# A minibinder against an L,D-TPase domain, swap by swap

A phenylalanine in a surface loop was the landmark of our site, an aromatic ring on a face rich in arginines. It belonged to an L,D-TPase catalytic domain-containing protein from Pseudomonadota.

Here was the target sequence: MSRTALKMIDVRRKPGHRSRGQLIAGQMVLHCALGKGGITAFKREGDGGTPLARMRLLYGFKRPDKRVIAPTGLNLRALRRADGWCEVGNDRNYNRMVRIPYGASHETMWRKDDLYDICIVMDWNIKPRRRSGGSAIFFHLARPGYTHTEGCIALNRRDMDRLLPFLSPETVIRVLR

And here was the starting binder, a helical protein of 68 residues: DEEEFRRLNALDPEGLEQVIENLEELADDGLYEEVEASAKFFAKESENPAIKEKAQVLAEEVEEKKAQ

Each round made one swap in the parent sequence, meaning the best binder up to that point. All the structures and binding effects came from computational prediction, and none from a laboratory test.

## Round 1: S38->E

Next to the parent sequence, the S38->E variant was predicted to bind far better. With serine at this spot in its third helix, the binder had no reliable placement on the target. The glutamate lay against target L52 and R177 and formed a salt bridge with that arginine, which plausibly gave the helix an anchor. The swap was carried forward.

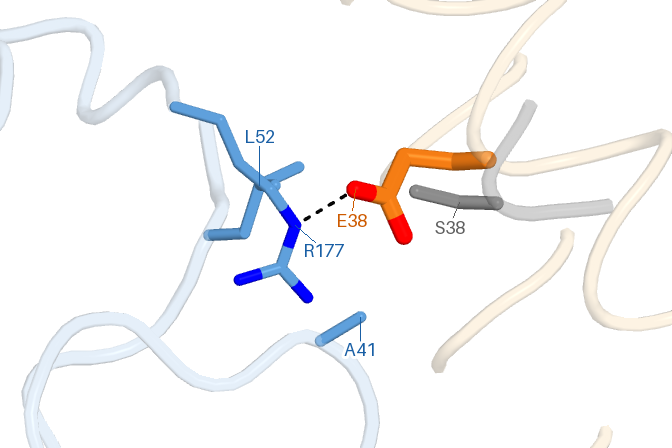
S38->E, with the old side chain in gray, the new one in orange, and target A41, L52 and R177 in blue. Here and below, any dashes link polar atoms that lie close in one sampled model; the text follows the consensus of the predictions, so the two can differ.

## Round 2: L31->W

The predicted affinity for L31->W was severely compromised. Binder L31 sat in a loop and rested on target R174 and L176, but with tryptophan there, no convincing complex emerged. The large ring system was probably awkward to accommodate, and leucine stayed.

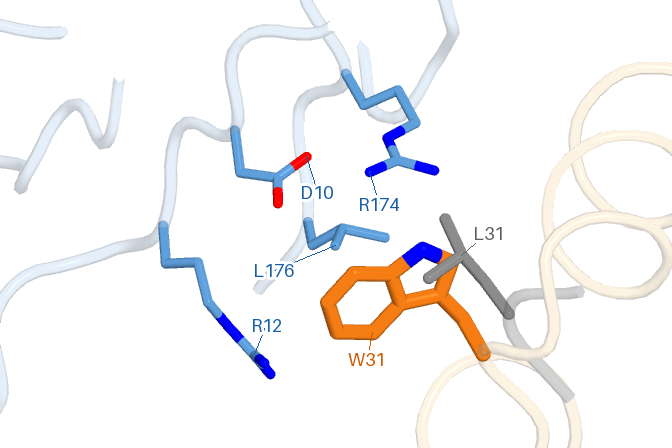
L31->W beside target D10, R12, R174 and L176.

## Round 3: L16->F

For L16->F, the computed binding outlook was negative. The leucine, in the second helix, had touched target F42, our landmark ring, whereas the phenylalanine found no lasting contact. The binder shifted, bringing its E4, R7 and L11 onto target F42, while its D12 let go of target R130 and S132. That was apparently a poor trade, and the swap was dropped.

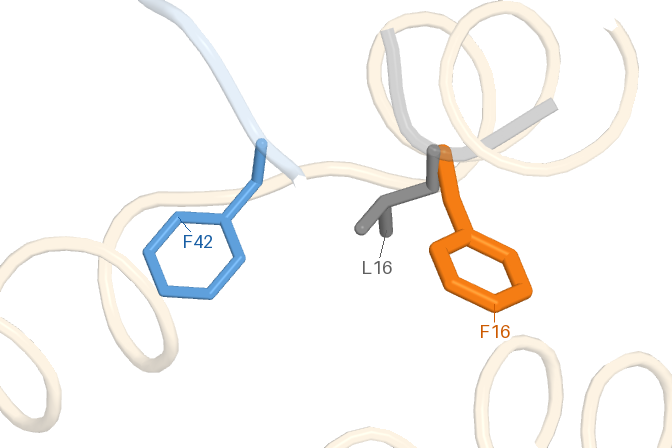
L16->F shown with target F42.

## Round 4: D12->Y

Modelled binding strength for D12->Y seemed far lower than for the parent sequence. From a binder loop, the aspartate had made a salt bridge to target R130 and a hydrogen bond to target S132. The tyrosine variant could not be placed with confidence. A small polar group presumably suited this spot better than a bulky ring, and D12 remained.

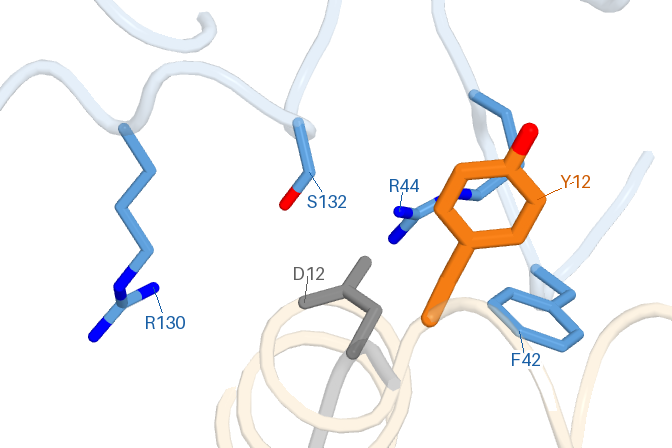
D12->Y with target F42, R44, R130 and S132.

## Round 5: L23->W

The predicted affinity conferred by L23->W trailed far behind that of the parent sequence. This leucine in the second helix only grazed target L52, yet tryptophan left the binder without a dependable docking position. So faint a contact hardly explained the loss, though the extra bulk may have crowded the interface or the binder's own helices. Leucine was kept.

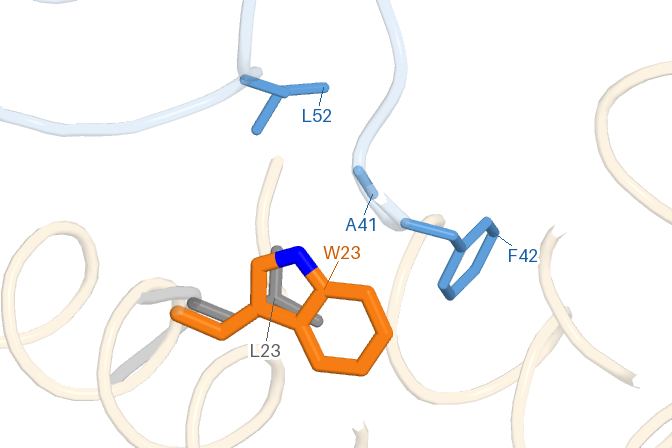
L23->W with target A41, F42 and L52.

## Round 6: N22->L

N22->L was expected to weaken the complex greatly. The asparagine, also in the second helix, had rested against target A53, and with leucine there was no trustworthy bound arrangement. Since these side chains are similar in size, the amide's polarity or flat shape may have mattered. The parent sequence stood.

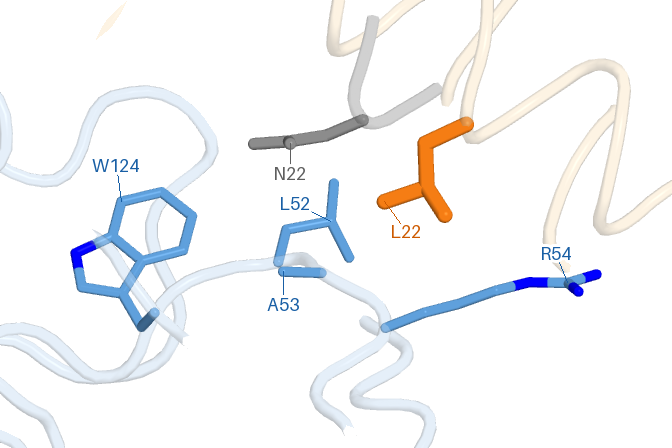
N22->L near target L52, A53, R54 and W124.

## Round 7: E38->D

Compared with the parent sequence, the E38->D variant was predicted to bind better. The shorter acid kept the salt bridge to target R177, but it now leaned on target A41 in place of L52 and R177.

The whole binder moved, too. In its first helix, E3 paired with target R18, and E4 gained a hydrogen bond to target T40 and a salt bridge to target R177. In exchange, binder D12 lost its bridge to target R130, binder L16 left target F42, and the binder's own F42 left target A41. Shortening the side chain seemed to allow a better seating overall, and this variant became the parent sequence.

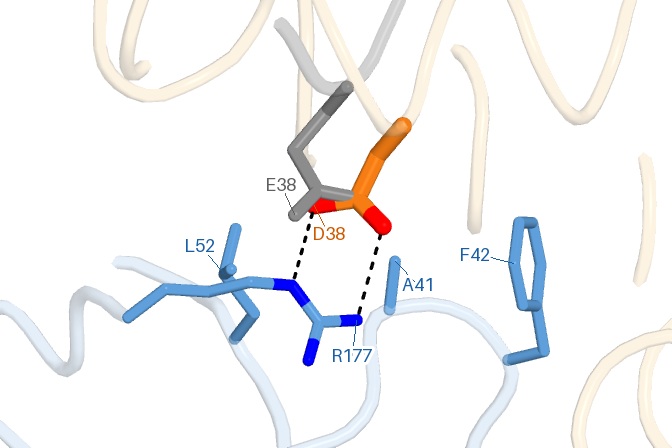
E38->D among target A41, F42, L52 and R177.

## Round 8: L31->V

Computed affinity for L31->V was essentially unaltered. Like leucine, valine lay against target R174 and L176, so a smaller aliphatic group apparently sufficed.

Elsewhere, gains and losses seemed to cancel. Binder E21 paired with target R130 and binder E34 met target R177, while binder E4 lost its bridge to R177 and binder V19 and L26 came off target A41 and L176, respectively. With no clear advantage to valine, leucine stayed.

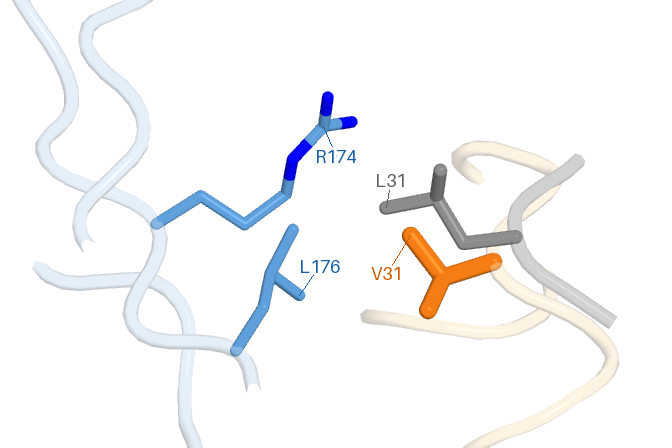
L31->V against target R174 and L176.

## Round 9: L11->H

The predicted binding outlook for L11->H was strongly negative. Binder L11, in the loop after the first helix, had nestled against target F42 and R44, and the histidine variant had no well-defined placement. Leucine can make nonpolar contact with both a ring and an arginine's carbon chain, a job the more polar histidine probably did poorly. The swap was discarded.

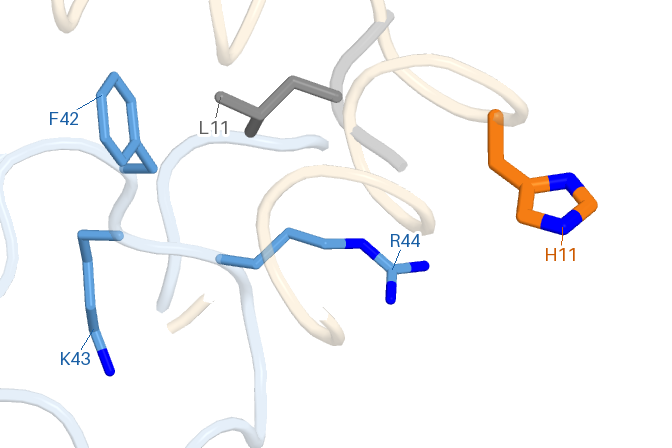
L11->H laid onto the parent's pose, with target F42, K43 and R44.

## Round 10: L11->F

Binding for L11->F, as modelled, appeared much weaker than for the parent sequence. Again, leucine's packing with target F42 and R44 gave way to an uncertain complex. Phenylalanine is thoroughly hydrophobic, so we could infer that shape mattered here as well. L11 was retained.

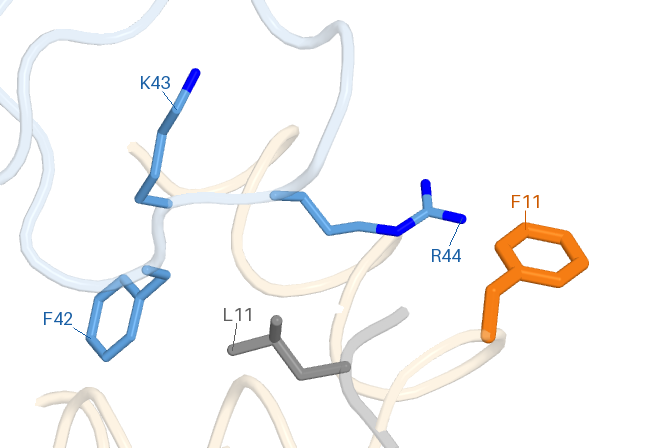
L11->F superimposed on the parent's pose, beside target F42, K43 and R44.

## Round 11: D29->F

The affinity computed for D29->F fell far short of the parent's. At the end of the second helix, the aspartate had lain against target R54 and formed salt bridges with target R54 and R174. With phenylalanine, no credible binding mode appeared. A rigid ring presumably gave up the charge pairing without fitting well enough to compensate, and aspartate stayed.

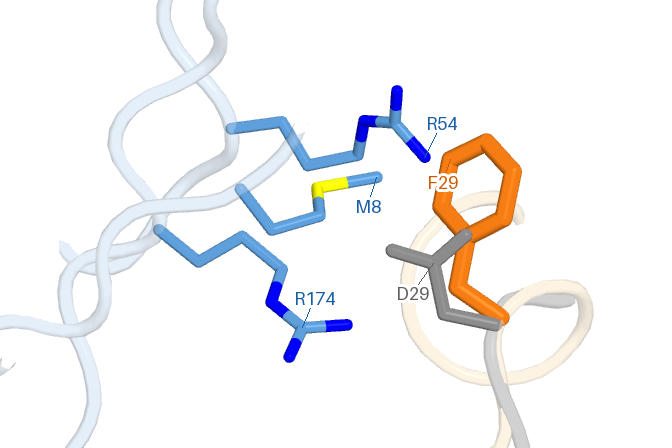
D29->F laid onto the parent's pose, with target M8, R54 and R174.

## Round 12: F42->M

The binder swap F42->M was expected to strengthen the complex. The numbers happened to coincide here: binder F42, in the third helix, had rested on target F42. Methionine preserved that contact, and binder E4 now reached the same ring. A flexible side chain may have moulded itself to the target phenylalanine while leaving room for a neighbour. This became the parent sequence, carrying both D38 and M42.

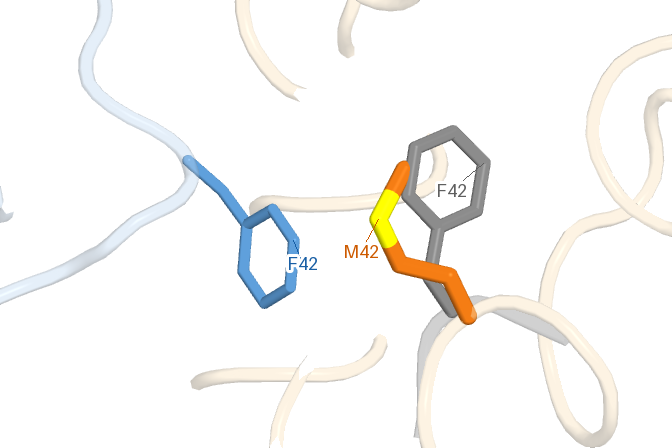
The binder's F42->M beside the target's F42.

## Round 13: D29->R

Set beside the parent sequence, D29->R was predicted to bind far worse. The arginine still touched target R54, but it put positive charge next to positive charge, where aspartate had bridged to target R54 and R174. Binder E14 and Q18 also lost interactions with target R130. Repulsion was the natural suspect, and the swap was rejected.

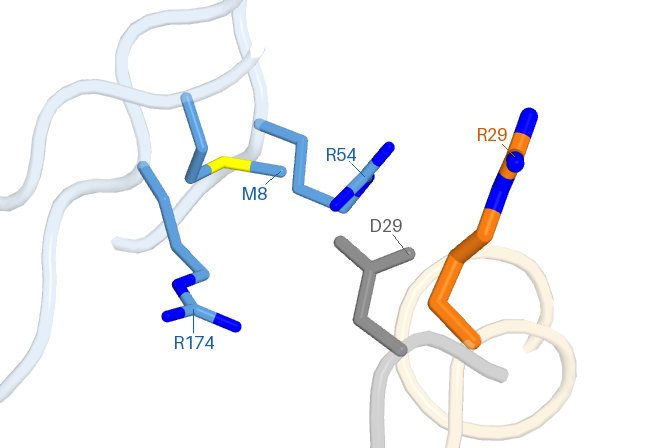
D29->R with target M8, R54 and R174.

## Round 14: L31->P

Modelled affinity for L31->P was badly compromised. Proline kept leucine's contact with target L176 but lost the one with target R174. Binder L26 also came off target L176, and binder D29 stopped packing against target R54.

There were new hydrogen bonds, from the backbone of binder G30 to target R174 and from binder E34 to the backbone of target R177, but they evidently did not compensate. Proline's constrained backbone may have reshaped the loop. Leucine remained.

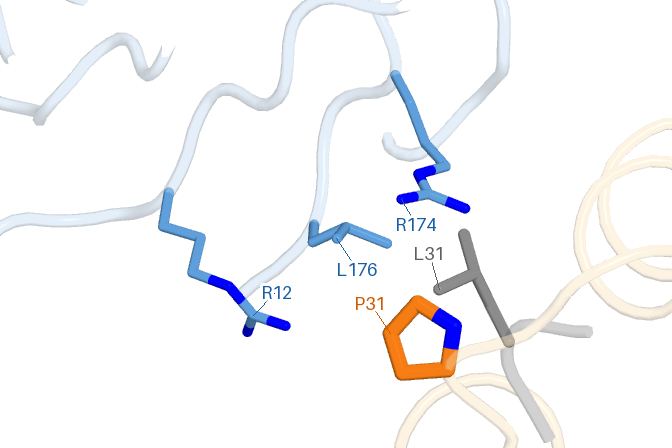
L31->P near target R12, R174 and L176.

## Round 15: R7->I

For R7->I, the predicted binding outlook was unfavorable. Although it lay near the like-charged target R18, this first-helix arginine had rested on target T40 and hydrogen-bonded to both T40 and the backbone of target G37. Isoleucine, whose side chain cannot make such bonds, touched target R44 instead.

Binder E3, E4 and A10 also lost their respective links to target R18, T40 and R44. The arginine's polar network seemed worth more than its charge cost, and R7 was kept.

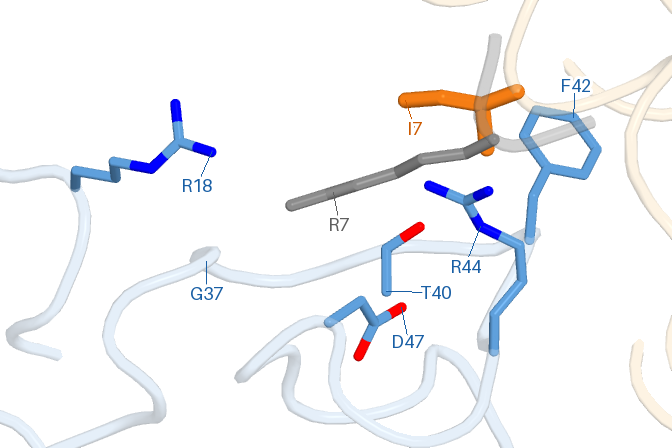
R7->I with target R18, G37, T40, F42, R44 and D47.

## Round 16: N22->F

Computed binding strength for N22->F looked far lower than for the parent sequence. Where asparagine had met only target A53, the ring spread over target L52, A53, R54, R174 and L176. But the binder shifted, and although its D12 regained target R130 and its L16 regained target F42, its E3 lost target R18 and its E4 lost target T40 and F42.

Richer local packing apparently came at the first helix's expense. As with leucine earlier, a hydrophobic replacement seemed ill suited here, and asparagine stayed.

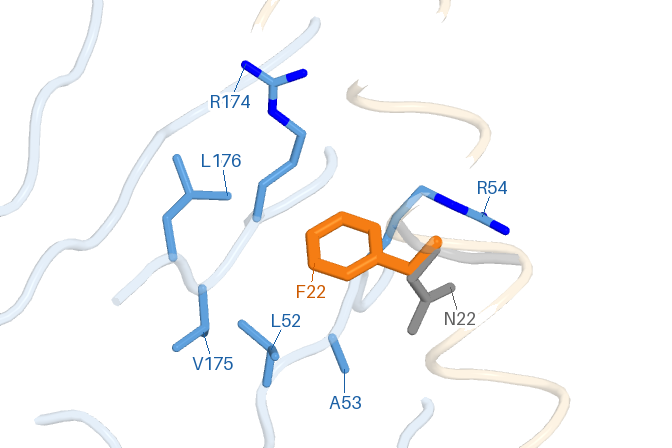
N22->F, with the old binder laid onto the new pose, among target L52, A53, R54, R174, V175 and L176.

## Round 17: D29->M

The predicted affinity conferred by D29->M roughly equalled that of the parent sequence. The salt bridges to target R54 and R174 disappeared, as did the one between binder E14 and target R130. Methionine, however, lay along R54 and R174 and reached target M8.

So a negative charge did not appear essential. A neutral, flexible chain could seemingly substitute through packing, where a rigid ring or a positive charge could not. The parent sequence kept D29.

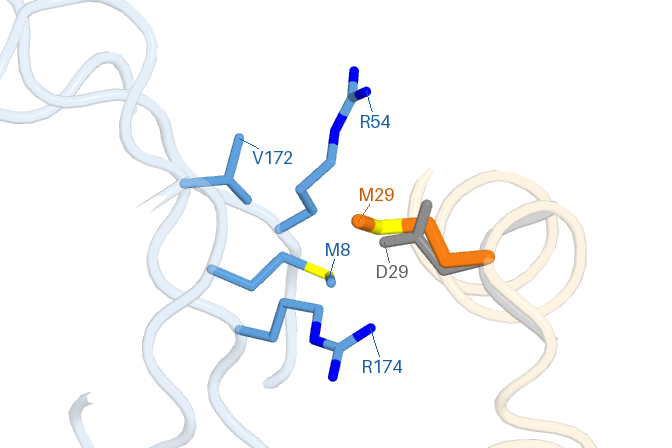
D29->M beside target M8, R54, V172 and R174.

## Round 18: L31->W

L31->W, now on the parent carrying D38 and M42, was expected to weaken the complex. Tryptophan kept leucine's contacts with target R174 and L176, while binder E14 lost its salt bridge to target R130. The penalty was milder than in round 2, which suggested that the cost of bulk depended on the rest of the binder, though the local contacts did not explain it. Leucine was retained.

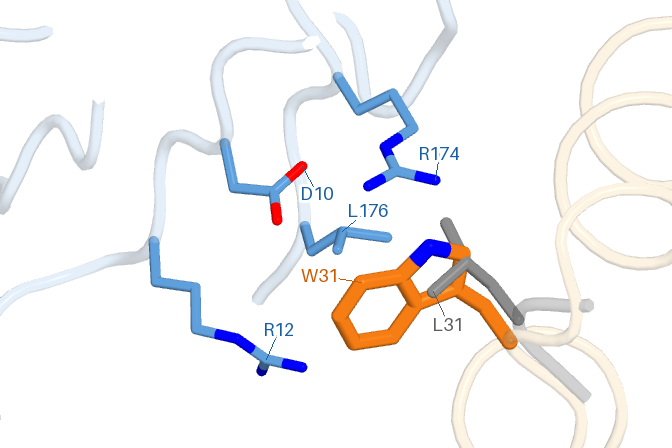
L31->W with target D10, R12, R174 and L176.

## What this target wanted from a binder

The best design overall was the one from round 12. It differed from the start by S38->D and F42->M, and it was predicted to bind far better, with a confidently modelled interface.

Its sequence was: DEEEFRRLNALDPEGLEQVIENLEELADDGLYEEVEADAKFMAKESENPAIKEKAQVLAEEVEEKKAQ

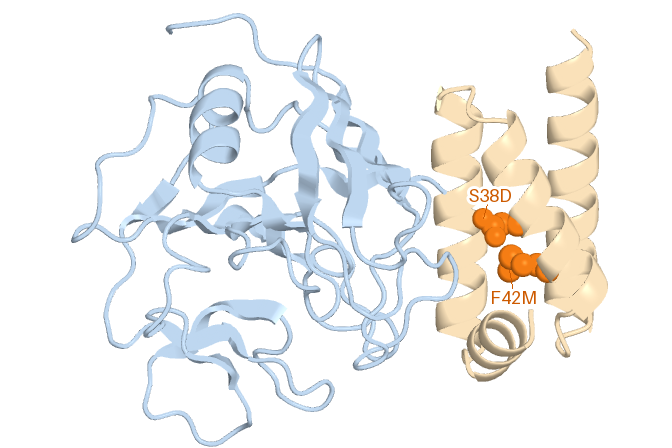
The final complex, with the target in pale blue, the binder in pale orange, and the side chains that differed from the start as orange spheres.

That brought us back to the landmark. The predictions favored a largely nonpolar collar around target F42, formed by binder L8, L11, V19, F41 and M42, with E4 alongside. Leucine was preferred to the rings tried at binder positions 11 and 16, and methionine to phenylalanine at 42. On another patch, binder L26 covered target L52, A53, R54, R174 and L176, supported by a modest aliphatic residue, leucine or valine, at binder position 31.

Around these patches, the predictions favored acids facing the target's arginines. The clearest case was binder position 38, opposite target R177, where aspartate ranked above glutamate and glutamate far above serine. Binder E3, E4, E14 and E34 made salt bridges too, though no swap tested them. Position 29 accepted either aspartate or methionine, and the polar binder residues R7, D12 and N22 were best left in place.

What the predictions disfavored in the binder was positive charge at 29, proline at 31, isoleucine at 7, hydrophobic replacements at 22, and a new aromatic ring at every position where one was tried.